The target is an isochorismatase-like domain-containing protein from a Clostridiales bacterium: MNRLLLVIDVQNDFINEHTKNILTKIKELVDSNKYDLTAFTRFINDENSIWYKKLNYKGCMTKEGQAIAINTKNNKVFDKNIYTAVNDELKKYIQKNNISKIYLCGFDTDACVQKTAIDLFEQNYDVYVLKDYCMSHLGKETHDFHINNLARLIGKDRII

The starting design is a helical minibinder of 85 residues: MKFKNPREVFDYLDDRIDRLMEFIREGEFEKFREELNDLKGKVDRYLKKAFGDNPEKLKRLYKIYELELNELKRIMEEKEEEAKQ

Structure prediction before any mutation:
């Protein structure tokens, strides 16, 4: 049974004064090869997205902005245009690779990480959130609040 | 214990961490402390045996496991304190 590190939306347009502080930690985690498989998600935005249409959000619309900020090497990259990483493609990947534990890191604690963690939990996956390897572009206070809330929703022992 | 490859070290450490989590869930706080103390020694020895020829990787792995074990200890202590109330 394999352990998956899923690195969520660590992309240039999500790097700011808050998120840049953990980028080195995430890179060290990926380079440790502690996990059997590593995969990345990448948020792709364009003029047809609900983020653009409903929020006037313009991040991740350029190749430079969309680019994952650390070397993915030959690891799998899942493109998405919604908060959650959970879809049929990811589920097939999990099944095909005999993944039994999923460890989440990346951005944002309070958005894509949170939605993905909850979706995996609700679908009975053995999910963990690596809190010291997550951050919110809104900063530490937002991160800490949502980590505490997530611990309540999926269990304190899953926020490690 | 002898390991054939680095993956077996990670498998062993993961199983021990699972045992710590079970003790937290069950409220077995003294068993947690005993398991944690033994596991800290094993993390040090087994990672050094498996990765001692790569000092930078060894240093990264020590940091990663130290953070994880410290977080489990904090979770246990918080739950133990809540049980007293």
């Amino acid at each position: 049974m394999n352990r998956l590190l899923l690195v969520i939306d660590v992309q240039n347009d999500f790097i700011n004064e808050h998120t840049k502080n953990i980028l080195t930690k995430i890179k060290e985690l990926v380079d440790s090869n502690k996990y059997d498989l590593t995969a990345f998600t990448r948020f792709i935005n364009d003029e047809n997205s609900i983020w653009y249409k409903k929020l006037n959000y313009k991040g991740c619309m350029t190749k430079e902005g969309q680019a994952i900020a650390i070397n993915t090497k030959n690891n799998k990259v899942f493109d998405k245009n919604i908060y959650t990483a959970v879809n049929d493609e990811l589920k097939k990947y999990i099944q095909k690779n005999n993944i039994s534990k999923i460890y989440l890191c990346g951005f944002d604690t309070d958005a894509c990480v949170q939605k993905t963690a909850i979706d995996l939990f609700e679908q009975n996956y053995d999910v963990y959130v690596l809190k010291d390897y997550c951050m919110s572009h809104l900063g530490k206070e937002t991160h800490d609040f949502h980590i505490n809330n997530l611990a309540r929703l999926i269990g304190k022992d899953r926020i490690i | 214990m002898k390991f054939k490859n680095p993956r077996e070290v990670f498998d062993y450490l993961d199983d021990r961490i699972d045992r710590l989590m079970e003790f937290i869930r069950e409220g077995e706080f003294e068993k947690f402390r005993e398991e944690l103390n033994d596991l800290k020694g094993k993390v040090d020895r087994y990672l050094k045996k498996a990765f001692g020829d790569n000092p930078e990787k060894l240093k990264r792995l020590y940091k990663i496991y130290e953070l994880e074990l410290n977080e489990l200890k904090r979770i246990m202590e918080e739950k133990e304190e809540e049980a007293k109330q």

The site spans helices, strands and loops of the target, and it is highly charged. Target residues R3, K34, K101, K131 and K156 sit among acidic E28, D36 and D157, with packing surface supplied by L29, Y128, Y133 and I160. The binder lays helices 1 and 3 across this face. All structures and outcomes here are computed, so each verdict reflects a predicted interface and not a measured affinity. Every variant mutates the binder, starting from the best design so far, which we call the baseline.

I64F with E78Y is strongly disfavored by the calculation. In helix 3, I64 rests against target L29 and K34, while E78 only grazes target K156. The variant cannot be placed reliably on the target, so there are no new contacts to read. A phenyl ring may be too bulky for the space the isoleucine fills, though the tyrosine could also contribute.

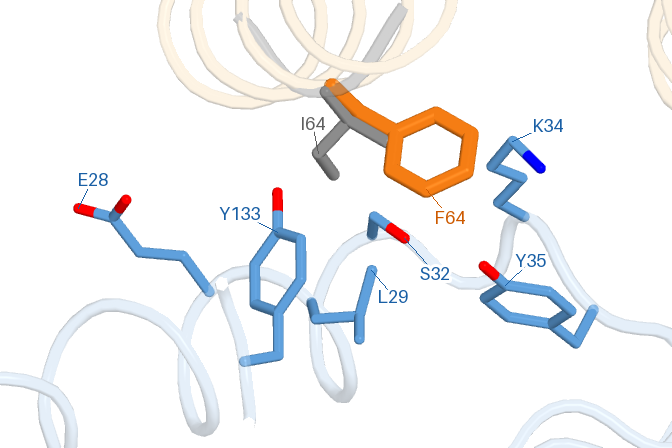
I64F is overlaid on the baseline pose near target L29, K34 and Y133, with the old side chain gray, the new one orange and target residues blue. These views use one predicted model apiece and draw its polar contacts as dashes; the text counts only contacts that most of the models share.

D18Y with L67K is also heavily disfavored. In the baseline, helix 1 residue D18 forms a salt bridge with target K101, and helix 3 residue L67 lies against target Y133. One mutation removes a complementary charge and the other puts a charge on a hydrophobic contact. Either could explain why no convincing complex emerges.

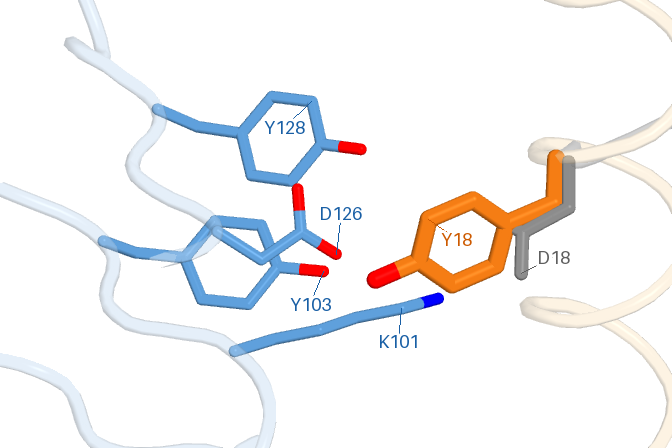
D18Y is superimposed on the baseline pose beside target K101, Y103 and Y128.

R60Y and E68R, both in helix 3, are sharply disfavored together. Binder R60 normally leans on target E28, and E68 pairs with target K34 while touching target I160. The variant's placement is uncertain, but reversing the charge at 68 would set an arginine against a lysine, a plausible source of repulsion.

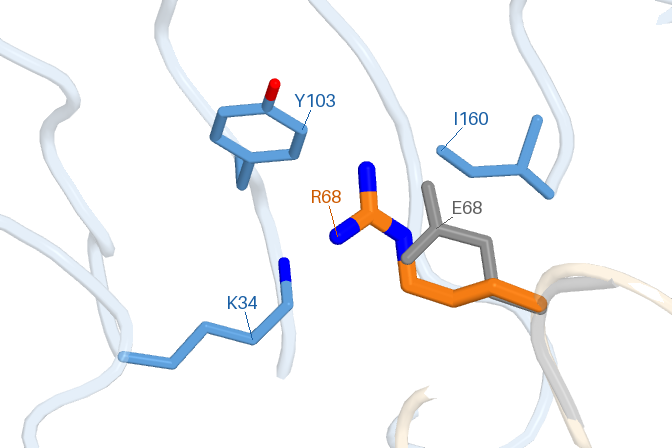
E68R is laid onto the baseline pose with target K34, Y103 and I160.

For E68D with R74E, the calculation is again strongly unfavorable, and it yields no dependable pose. Aspartate keeps the charge that pairs with target K34, and glutamate at 74 replaces a positive charge close to target K131, so both look reasonable on electrostatics alone. Perhaps the shorter acid cannot reach its partner, or binder R74 has a role that its contacts do not reveal.

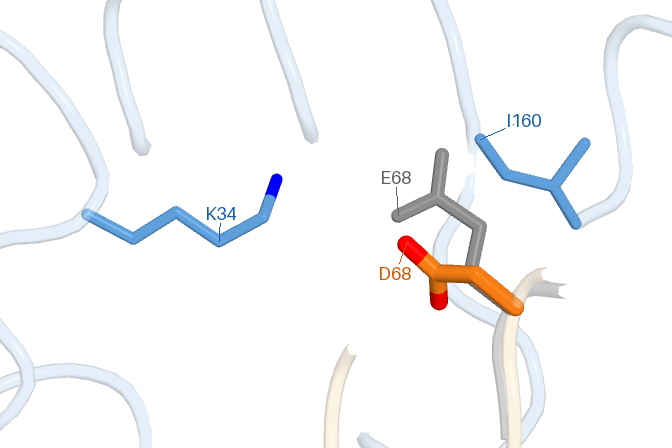
E68D is overlaid on the baseline pose next to target K34 and I160.

R60K with I64M is disfavored by the calculation. Binder K60 keeps the contact with target E28 and adds a salt bridge to it, and binder K57 gains a hydrogen bond to the backbone of target S32. The methionine still touches target L29, but exchanges target K34 for E28 and S32. Losing the isoleucine's fit may outweigh the polar gains, although the two mutations cannot be separated.

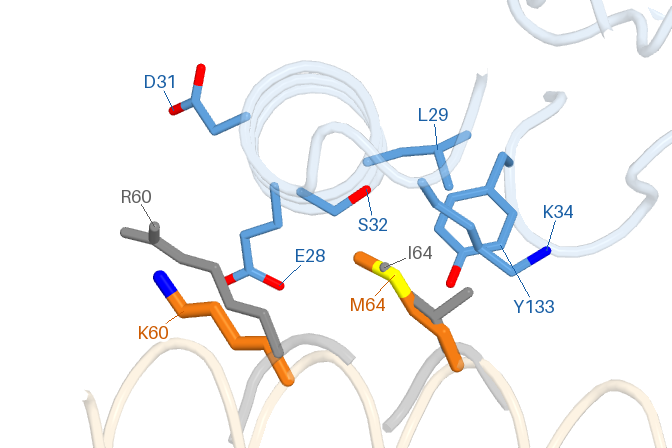
I64M and R60K are shown with target E28, L29, S32 and K34.

Y65W with I75D is disfavored by a wide margin. These helix 3 positions both lie against lysines, Y65 on target K34 and I75 on target K156, and the variant has no well-defined position on the target. An aspartate might seem to suit a lysine, but much of a lysine is hydrocarbon, and a short acid probably covers that poorly. The larger tryptophan may also fit badly.

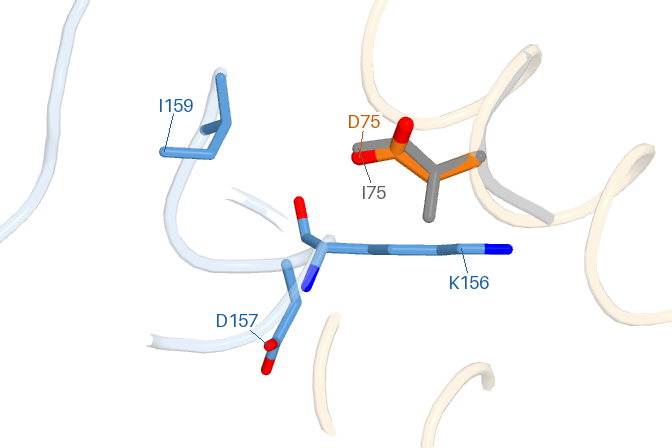
I75D is superimposed on the baseline pose near target K156, D157 and I159.

L67F with E78L is strongly disfavored too, leaving the starting design as the baseline. The mutations enlarge the residue on target Y133 and remove an acid at the edge of target K156. Without a trustworthy pose, we can only suggest that the ring fits less well than leucine, or that binder E78 matters more than its light contact implies.

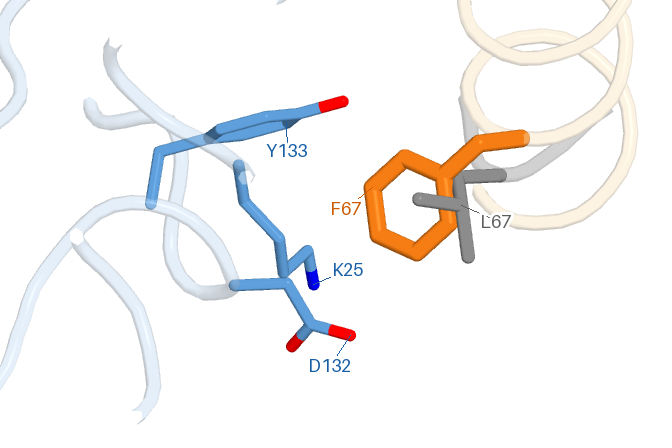
L67F is shown beside target K25, D132 and Y133.

F10H with K42D is favored by the calculation, and both mutations enter the baseline. In helix 1, histidine preserves the phenylalanine's packing against target K34 but loses its backbone hydrogen bond to target R3. Nearby, binder R7 moves away from target N2 and the like-charged R3, and now hydrogen-bonds to the backbone of target N33, K34 and Y35. Binder D11 gives up its salt bridge to target R3. The new seating of R7 may explain the gain, since arginine is an excellent donor to backbone carbonyls. Position 42, in helix 2, has no persistent target contact before or after, but an indirect contribution remains possible.

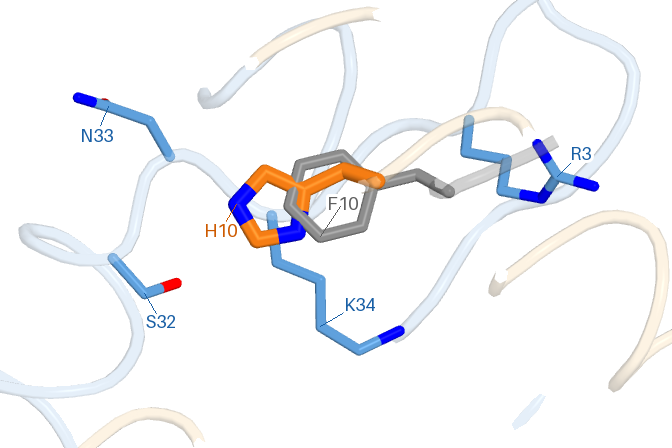
F10H is shown with target R3, S32, N33 and K34.

D15W with R74W is heavily disfavored against this new baseline. Helix 1 loses the salt bridge from D15 to target R3, and neither tryptophan settles on the target. Binder R7 also leaves the backbone of the target loop and returns toward target N2 and R3. These losses likely outweigh any relief from removing the positive charge near target K131.

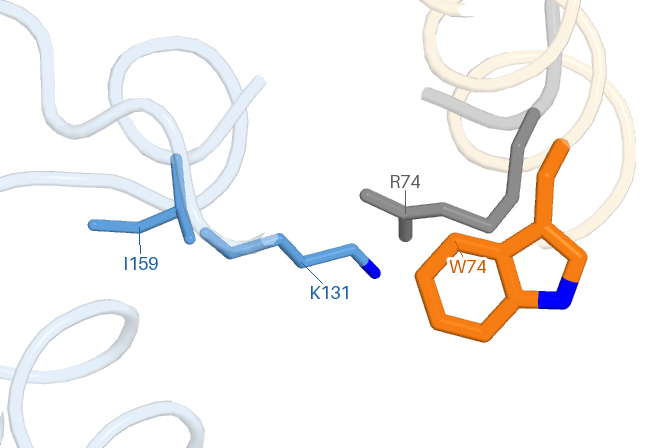
R74W is shown with target K131 and I159.

Combining E68S and L72V gives a variant that the calculation strongly disfavors and cannot dock with confidence. Serine cannot replace the salt bridge from binder E68 to target K34, and valine has less reach than the leucine that contacts target I160. Shortening both plausibly leaves the middle of helix 3 poorly anchored.

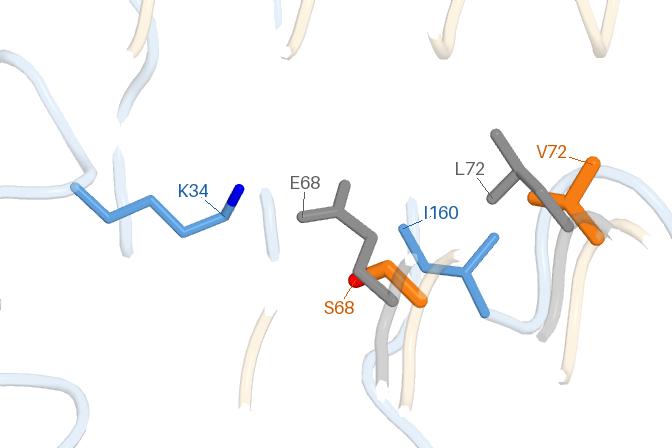
E68S and L72V are shown near target K34 and I160.

D14G with D18A is neither favored nor disfavored, so the baseline stays. Binder D14 had a salt bridge to target K34 and a backbone hydrogen bond with target R3, while D18 paired with that arginine and lay against target K101. Glycine and alanine only brush the surface. Elsewhere, binder M21 shifts from target D157 to Y128, binder R25 approaches target K101, and binder L72 leaves target I160. The two acids appear dispensable here, a reminder that a modelled salt bridge need not contribute much.

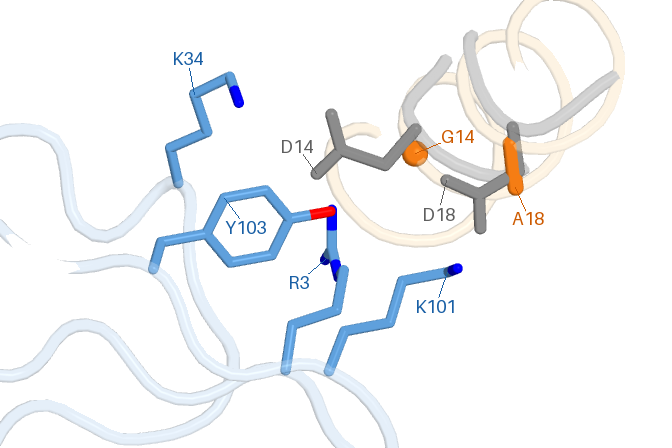
D14G and D18A are shown with target R3, K34 and K101.

R74I with E78R is strongly disfavored by the calculation. The original residues sit near target K131 and K156 respectively, and neither replacement holds a contact. Binder L72 also loses target I160, but that happened without penalty in the preceding variant. The contacts do not explain so large a drop.

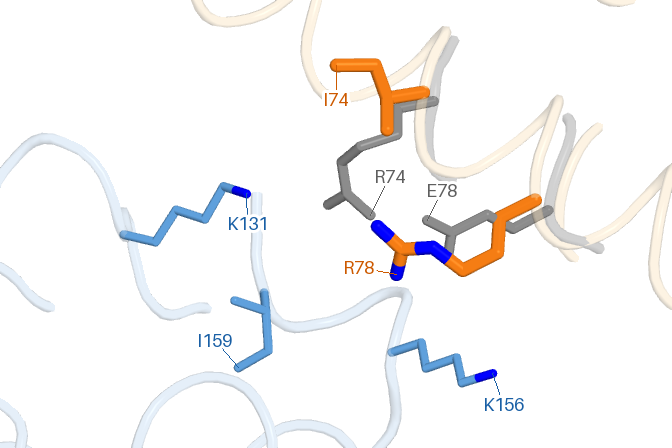
R74I and E78R are shown with target K131, K156 and I159.

R7Q with D14Q is disfavored. Binder Q7 merely skims the target loop from N33 to D36, losing both the backbone hydrogen bonds and the salt bridge to target D36. Binder Q14 still rests on target R3 and replaces the salt bridge to target K34 with a hydrogen bond. Since position 14 has already tolerated glycine, loss of the arginine is the likelier cause.

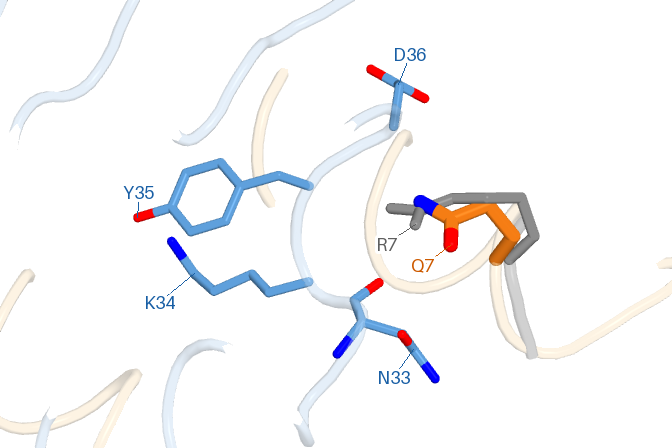
R7Q is shown beside target N33, K34, Y35 and D36.

D11N with K79F is favored, and the pair is carried forward. In helix 1, neutral asparagine removes a negative charge close to target D36 and makes only light contact. In helix 3, phenylalanine replaces a lysine that had no lasting partner and lies against target K156 and D157. Reduced repulsion and added packing are both plausible benefits, and this variant cannot apportion them.

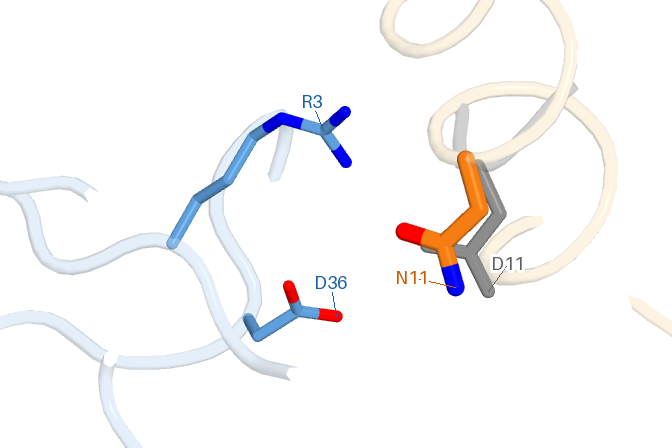
D11N is shown with target R3 and D36.

L72F with R74N is sharply disfavored relative to the updated baseline. Phenylalanine retains the contact with target I160, while asparagine removes the charge near target K131 and finds no partner. In helix 1, R7 loses its hydrogen bond to the backbone of target K34. The larger ring might nudge the whole binder, but these small changes do not account well for the size of the penalty.

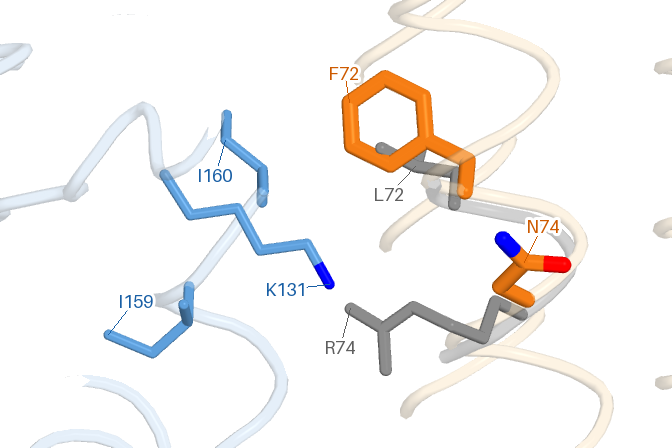
L72F and R74N are shown with target K131, I159 and I160.

With H10E and R25Q, the design is strongly disfavored and its pose becomes unreliable. In the baseline, H10 lies against target K34, and R25 hydrogen-bonds to target Y128 and pairs with target D157, despite the nearby target R158. Glutamine cannot keep that salt bridge, and glutamate lacks a ring for packing, so helix 1 may be loosened at both ends.

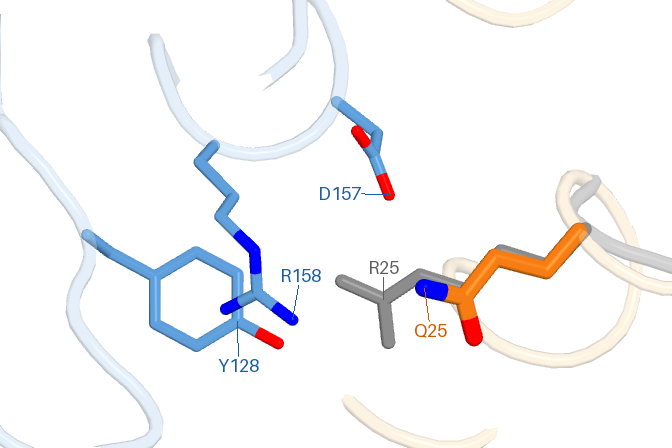
R25Q is overlaid on the baseline pose near target Y128, D157 and R158.

D14Q with F79W leaves the calculation essentially indifferent, and neither mutation is kept. Glutamine trades the salt bridge to target K34 for packing and hydrogen bonds with the same residue, while retaining target R3. Tryptophan keeps target D157 but loses target K156. Both may be tolerated, or a gain at one position may offset a loss at the other.

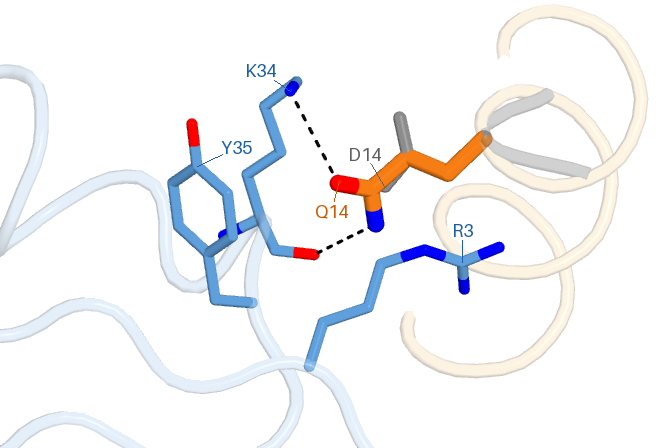
D14Q is shown with target R3, K34 and Y35.

The best design overall, strongly favored over the start and with a confidently predicted interface, carries F10H, D11N, K42D and K79F: MKFKNPREVHNYLDDRIDRLMEFIREGEFEKFREELNDLKGDVDRYLKKAFGDNPEKLKRLYKIYELELNELKRIMEEFEEEAKQ

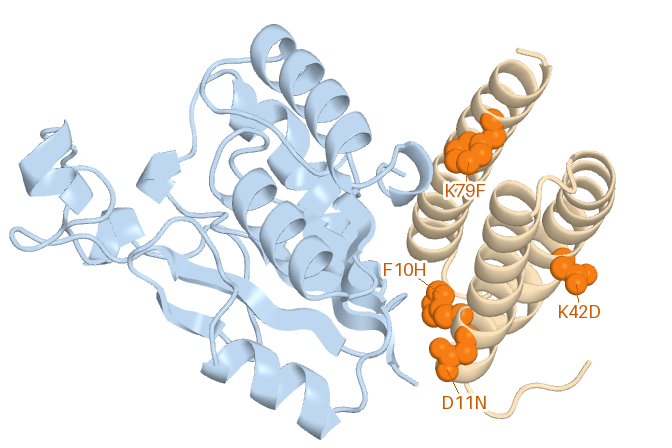
The whole final complex is shown with the target pale blue, the binder pale orange and the side chains that differ from the start as orange spheres.

The predictions favor a binder that surrounds target K34 and extends to the target's C-terminal residues. On helix 1, that means an arginine at 7 to engage the target's loop backbone and D36, with histidine at 10 and a neutral residue at 11. They also support keeping an acid at 15 for target R3 and an arginine at 25 for target Y128 and D157. The acids at binder positions 14 and 18 look more negotiable.

On helix 3, the preferred pattern is a full-length glutamate at 68 for target K34, aliphatic side chains at 64, 67, 72 and 75, tyrosine at 65, and an aromatic ring at 79 against target D157. Binder E71 and E82 pair with target K131 and K156 in the model, though neither is varied. Because all mutations come in pairs, these individual preferences remain inferences. The calculation argues against enlarging the residues at 64, 67 and 72, putting charge at 67 or 75, and shortening or reversing the acid at 68. It also advises caution with binder R74 and E78: their contacts look expendable, yet every variant that replaces either is strongly disfavored.